Researcher: The target is a PadR N-terminal domain-containing transcription regulator.

Target sequence: MPQETISTQEEIVLLSVGSLEPEAYAYGIQKEIKLQANLNWSIGTIHTILYRLDKKGLVKSEMGGSSEKRGGRSKRLYSLTAKGFRSVETIQETRQAMWSKLVTNRPSF

Starting nanobody, numbered sequentially: QLQLVESGGGLVQAGGSMRLSCAASRNIDEYLMGWHRQAPGKQRELVAKIFSTMSVYADSVKGRFTISRDNTKNTVYLQMNSLKVEDTAVYYCAAEDFLTGRTYWGQGTQVTVSS

Modelled complex:
Amino acid sequence: MPQETISTQEEIVLLSVGSLEPEAYAYGIQKEIKLQANLNWSIGTIHTILYRLDKKGLVKSEMGGSSEKRGGRSKRLYSLTAKGFRSVETIQETRQAMWSKLVTNRPSF
Amino acid sequence: QLQLVESGGGLVQAGGSMRLSCAASRNIDEYLMGWHRQAPGKQRELVAKIFSTMSVYADSVKGRFTISRDNTKNTVYLQMNSLKVEDTAVYYCAAEDFLTGRTYWGQGTQVTVSS
């Protein structure tokens, strides 16, 4: 049955989390979105979206371990839940189906 | 309850290959399936996970390990190539329920890579 409605911003963040796992932290997500989508979202925007995704059960987070190699600094790491994976899969399948119809309807010359 | 049984572990020389299997007691279509490992004196770490056709790998195993699934056999596999001594660990199968978020664990299978 239908998942909760996922906005375009939420989808982009979900995809970024999945592509950066297991090292998906907020600044890394921000950089990935700038690199892949040319969007300059503030870190505050990233945190707001991650919070909403967590409340929807689409991501989860844990504090990363500290180590002397990283100067003892801990980072909050995000990962997709099973529900998160299902959500992006559904969106991608829908878009692919609609795209295929568009391509098929192109006139032949 | 979902039960997971790992098999395929054992002794292998460095550079070799090994395939682990995880048989589930019921259909795995709705589960995020994964492999974790725990080396002596270390914490358990993610190795790979798969949902449908989407996979995630730890950086240390990318390009060497492949996770796959056969839903008709309710089984998940981990193909491990170019094995290193550092891959020596107990490997655990895990399944996260799509609806509840609960995670089920197998009892583990030992993989030992000798130089």

Modeller: Every structure and effect described here comes from computational prediction, not measurement.

Researcher: Is complex formation favoured or disfavoured by the binder change K49I?

Modeller: Strongly disfavoured in the prediction, so the starting design remains our template. K49, in CDR2, forms a salt bridge with target E21 and rests against target F85. With isoleucine no reliable pose emerges, suggesting that a hydrophobic side chain cannot replace the charge pair.

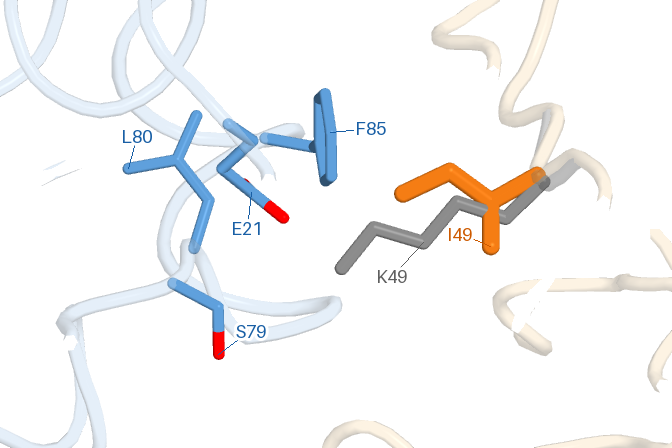
K49I laid onto the template's pose, with the old side chain gray, the new one orange, and target E21, S79, L80 and F85 blue. Only one of the repeated predictions is pictured each time, with dashes for its possible hydrogen bonds; some don't hold up in repeat predictions, and the text doesn't count them.

Researcher: Would L99D strengthen the binder's grip?

Modeller: Yes, predicted binding strengthens, and D99 joins the template. This CDR3 leucine has no steady target contact, while aspartate just grazes target K83. A negative charge may suit the basic patch around target K83 and R86.

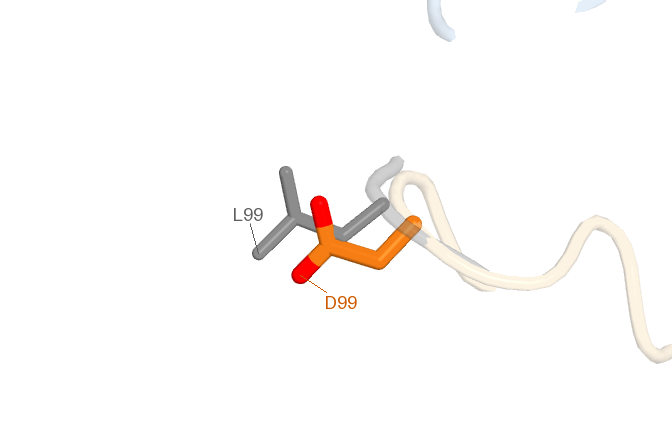
L99D, with no target residue near enough to draw.

Researcher: Is E30Y with D99L predicted to improve on the template?

Modeller: No, it is a large step backward, and neither is kept. E30, in CDR1, forms a salt bridge with target R86, and D99 lies by target K83. Without these acids the binder cannot be placed confidently, though the trial does not separate their contributions.

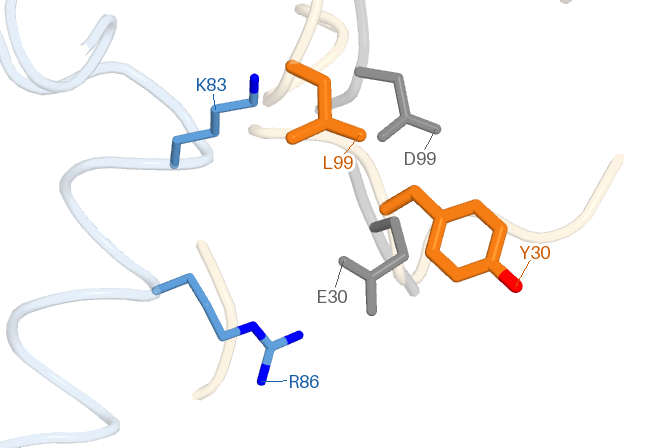
E30Y and D99L laid onto the template's pose, with target K83 and R86.

Researcher: Would E30D likely compromise the binder's hold?

Modeller: Yes, the modelled hold weakens, so E30 stays. Aspartate still pairs with target R86 and also meets target A82, but binder V56 loses contact with target E21. Perhaps the shorter acid keeps its bridge only by shifting the binder.

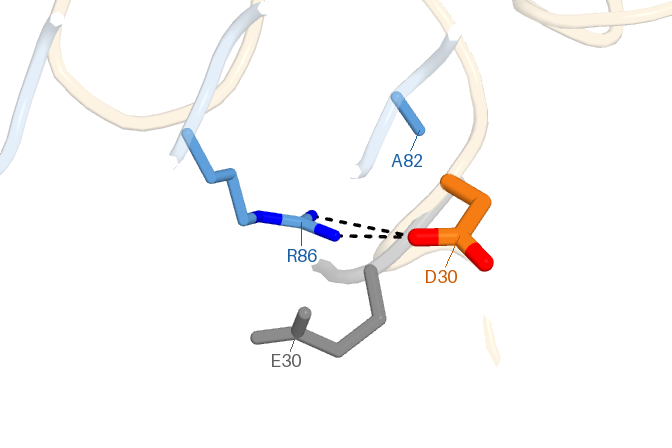
E30D, with target A82 and R86.

Researcher: Do M54D and V56D together favour or disfavour the complex?

Modeller: They are predicted to disfavour it, and the template stands. In CDR2, M54 lies against target F85 and E89, and V56 against target E21 and F85. The variant binds in a different pose: D54 contacts the target's Y51 and forms a salt bridge with the target's R52, while D56 only brushes that tyrosine. The original patch, aromatic and flanked by acids, probably suits nonpolar partners better than more acids.

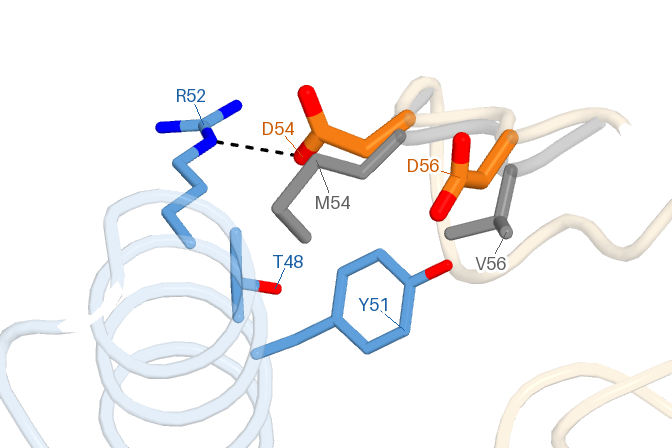
M54D and V56D, with the old binder laid onto the new pose beside target T48, Y51 and R52.

Researcher: Would S52R in the binder tighten its grip?

Modeller: Yes, the computed grip tightens, and R52 is carried forward. Serine hydrogen-bonds to target E89, whereas arginine lies along it and forms a salt bridge. Binder K49 also gains a hydrogen bond to the backbone of target L80. These gains apparently outweigh placing a positive charge near target R86.

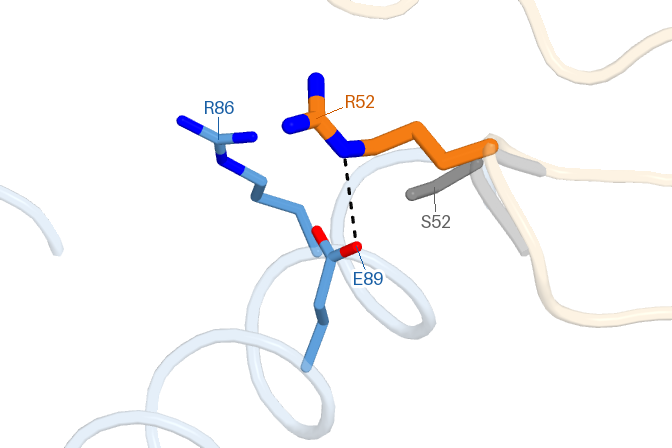
S52R, with target R86 and E89.

Researcher: Is the D97S variant expected to be an improvement?

Modeller: No, it is predicted to be far worse, so D97 remains. This CDR3 aspartate has no stable contact with the target, yet serine leaves the pose uncertain. The contacts don't explain this; D97 might support the loop's shape.

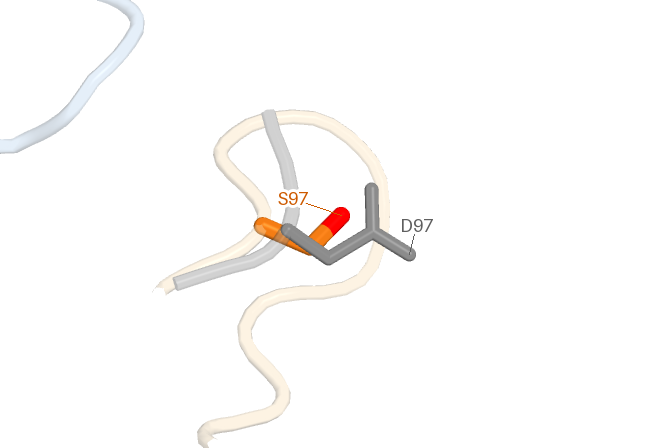
D97S laid onto the template's pose, with no target residue near enough to draw.

Researcher: Is M54A likely to loosen the hold?

Modeller: Yes, the predicted hold loosens greatly, and the template keeps methionine. Alanine still touches target F85 but no longer reaches target E89. A longer side chain seems necessary to cover this stretch of helix.

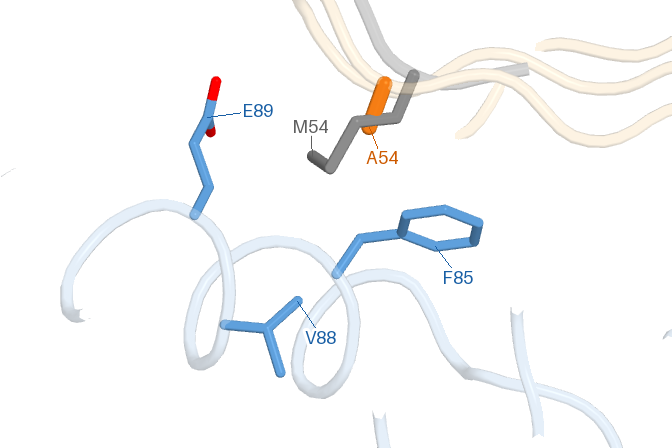
M54A, with target F85, V88 and E89.

Researcher: Does T53R favour or disfavour complex formation?

Modeller: It heavily disfavours the modelled complex and is dropped. T53, in CDR2, only skims target E89, and with arginine there is no dependable pose. That light contact hardly explains the result, although a long cation beside binder R52 could bring crowding or repulsion.

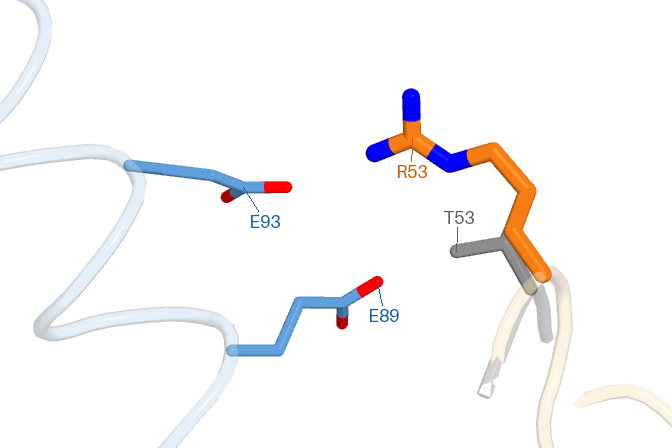
T53R laid onto the template's pose, with target E89 and E93.

Researcher: Would F51Y together with F98A strengthen the grip?

Modeller: Yes, binding is predicted to strengthen, and both enter the template. At binder position 51, tyrosine keeps contact with target F85 and R86 but loses A82. In CDR3, A98 gives up target K83, stays against A82 and R86, and makes a backbone hydrogen bond to R86.

Binder D99 gains a salt bridge with target R86, and binder E96 settles against target A82. Binder R52 is no longer close to R86, although binder V56 loses target F85 and framework D59 approaches the like-charged target E23. The smaller residue at 98 may let CDR3 close around R86, but neither change is isolated here.

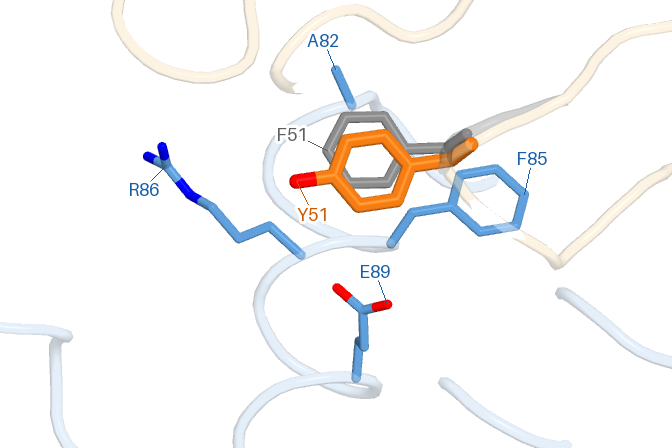
F51Y, with target A82, F85, R86 and E89.

Researcher: Is D29I predicted to do better than this template?

Modeller: No, roughly the same, so it is not adopted. Neither aspartate nor isoleucine at this CDR1 position touches the target consistently, which may be why such different chemistry is tolerated.

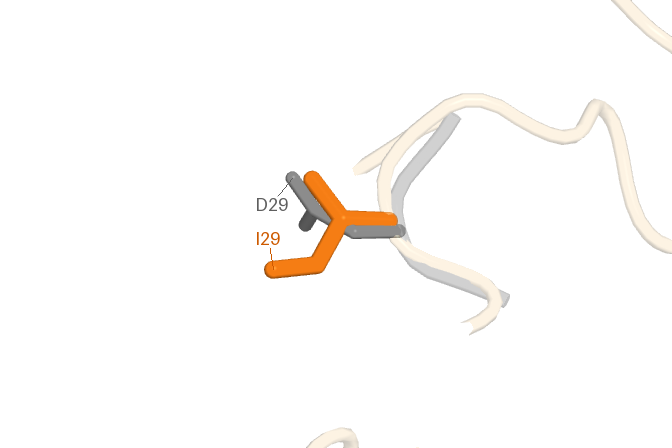
D29I, with no target residue near enough to draw.

Researcher: Would M54Y compromise the hold?

Modeller: Unlikely; the predicted hold is about the same, and M54 stays. Tyrosine keeps target F85 and trades target E89 for packing against L80 and a hydrogen bond to E21. Nearby contacts reshuffle: binder L32 and K49 lose target F85, for example, while binder V56 gains target P22. The gains and losses appear to cancel.

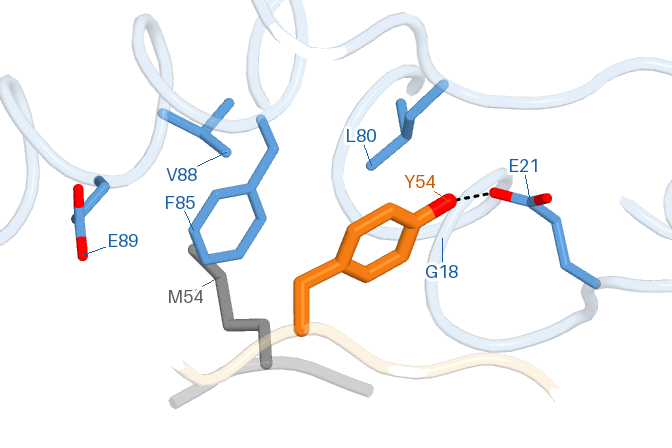
M54Y, with target G18, E21, L80, F85, V88 and E89.

Researcher: Is the complex favoured or disfavoured by Y51F with R52S?

Modeller: Sharply disfavoured in the prediction, leaving the template as it is. Binder Y51 rests on target F85 and R86, and binder R52 pairs with target E89; the variant has no convincing pose. Losing that salt bridge is a plausible cause, given the earlier S52R result, but both residues change at once.

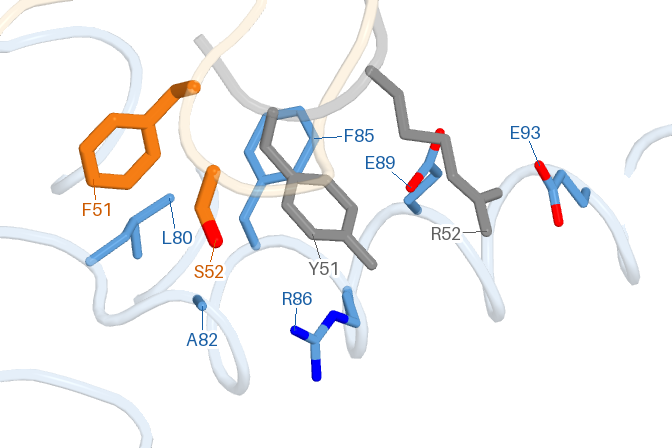
Y51F and R52S, with target L80, A82, F85, R86, E89 and E93.

Researcher: Would E96S give a firmer grip?

Modeller: No, it weakens the computed grip, so E96 is retained. This CDR3 glutamate forms a salt bridge with K60 on a target strand, and both packs against target A82 and hydrogen-bonds to its backbone. Serine merely grazes A82, and binder E30 loses its bridge to target R86. Both reach and charge probably matter.

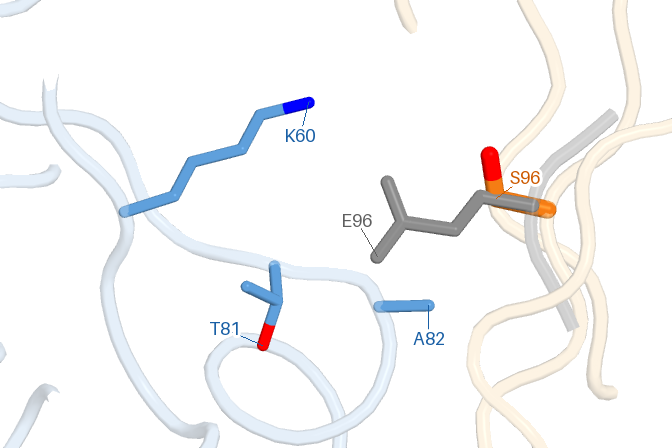
E96S, with target K60, T81 and A82.

Researcher: Is Y51F with S55T a predicted improvement?

Modeller: Yes, and this variant becomes the template. Phenylalanine meets target F85 and R86 as tyrosine does, and neither serine nor threonine at binder position 55 has a steady target contact. The contacts don't explain the gain or assign it to either change. Still, the hydroxyl at 51 looks dispensable, which points toward R52S as the trouble in the earlier pair.

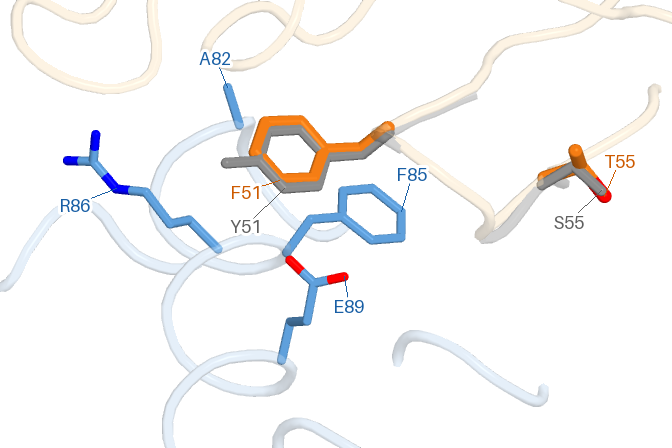
Y51F and S55T, with target A82, F85, R86 and E89.

Researcher: Would R52E likely weaken the binder's hold?

Modeller: Yes, a weaker hold is expected, and arginine stays. Glutamate still lies against target E89, but the salt bridge gives way to neighbouring negative charges, which presumably repel.

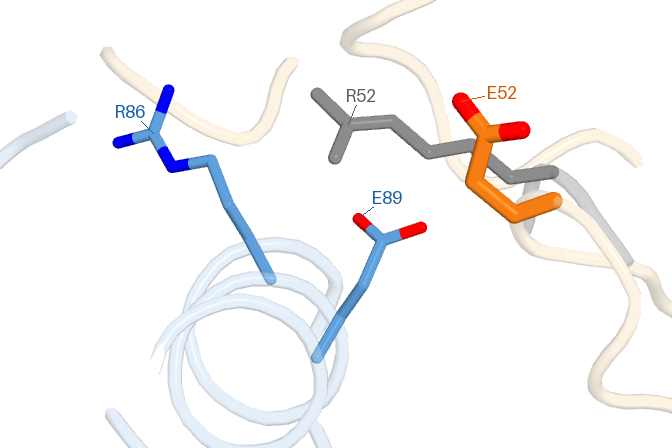
R52E, with target R86 and E89.

Researcher: Do R52Y and D99R favour or disfavour complex formation?

Modeller: They are predicted to disfavour it severely, and neither is kept. In the template, R52 pairs with target E89 and D99 with target R86, while the variant cannot be placed reliably. Removing those salt bridges and putting arginine near R86 could each contribute.

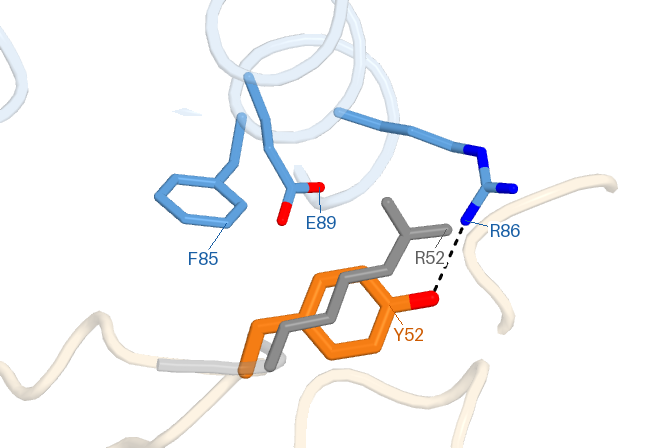
R52Y laid onto the template's pose, with target F85, R86 and E89.

Researcher: Which design is best overall?

Modeller: The one carrying S52R, S55T, F98A and L99D, which is predicted to bind far better than the start and has a confidently modelled interface.

Its sequence: QLQLVESGGGLVQAGGSMRLSCAASRNIDEYLMGWHRQAPGKQRELVAKIFRTMTVYADSVKGRFTISRDNTKNTVYLQMNSLKVEDTAVYYCAAEDADTGRTYWGQGTQVTVSS

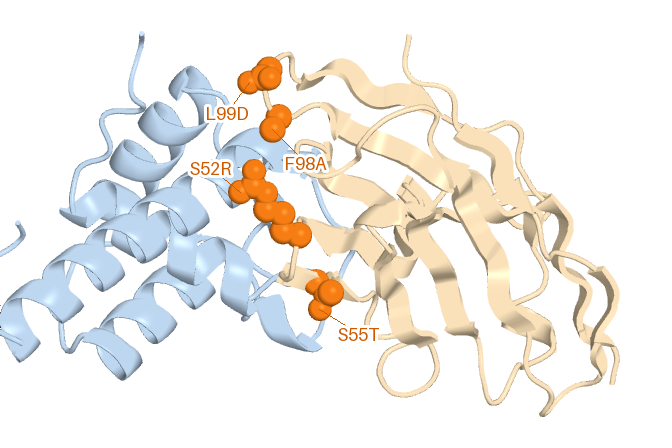
The whole final complex, with the target pale blue, the binder pale orange and side chains that differ from the start as orange spheres.

Researcher: What does this target want from a binder?

Modeller: The predictions favour nonpolar cover for the target helix around A82 and F85, ringed by complementary charges. Binder L32, an aromatic ring at 51 and a large side chain at 54, methionine or tyrosine, provide that cover. Positive binder residues K49 and R52 meet target E21 and E89, respectively. Among the binder's acids, E96 reaches target K60, while E30 and D99 pair with target R86, with glutamate preferred over aspartate at 30. Alanine at 98 fits this arrangement, although its benefit, like that of T55, is never isolated.

The predictions argue against removing those charge pairs, placing an acid at 52 or at 54 and 56 together, or shrinking 54 to alanine. They also disfavour arginine at 53 and serine at 97, so a position with little direct contact is not necessarily free to change.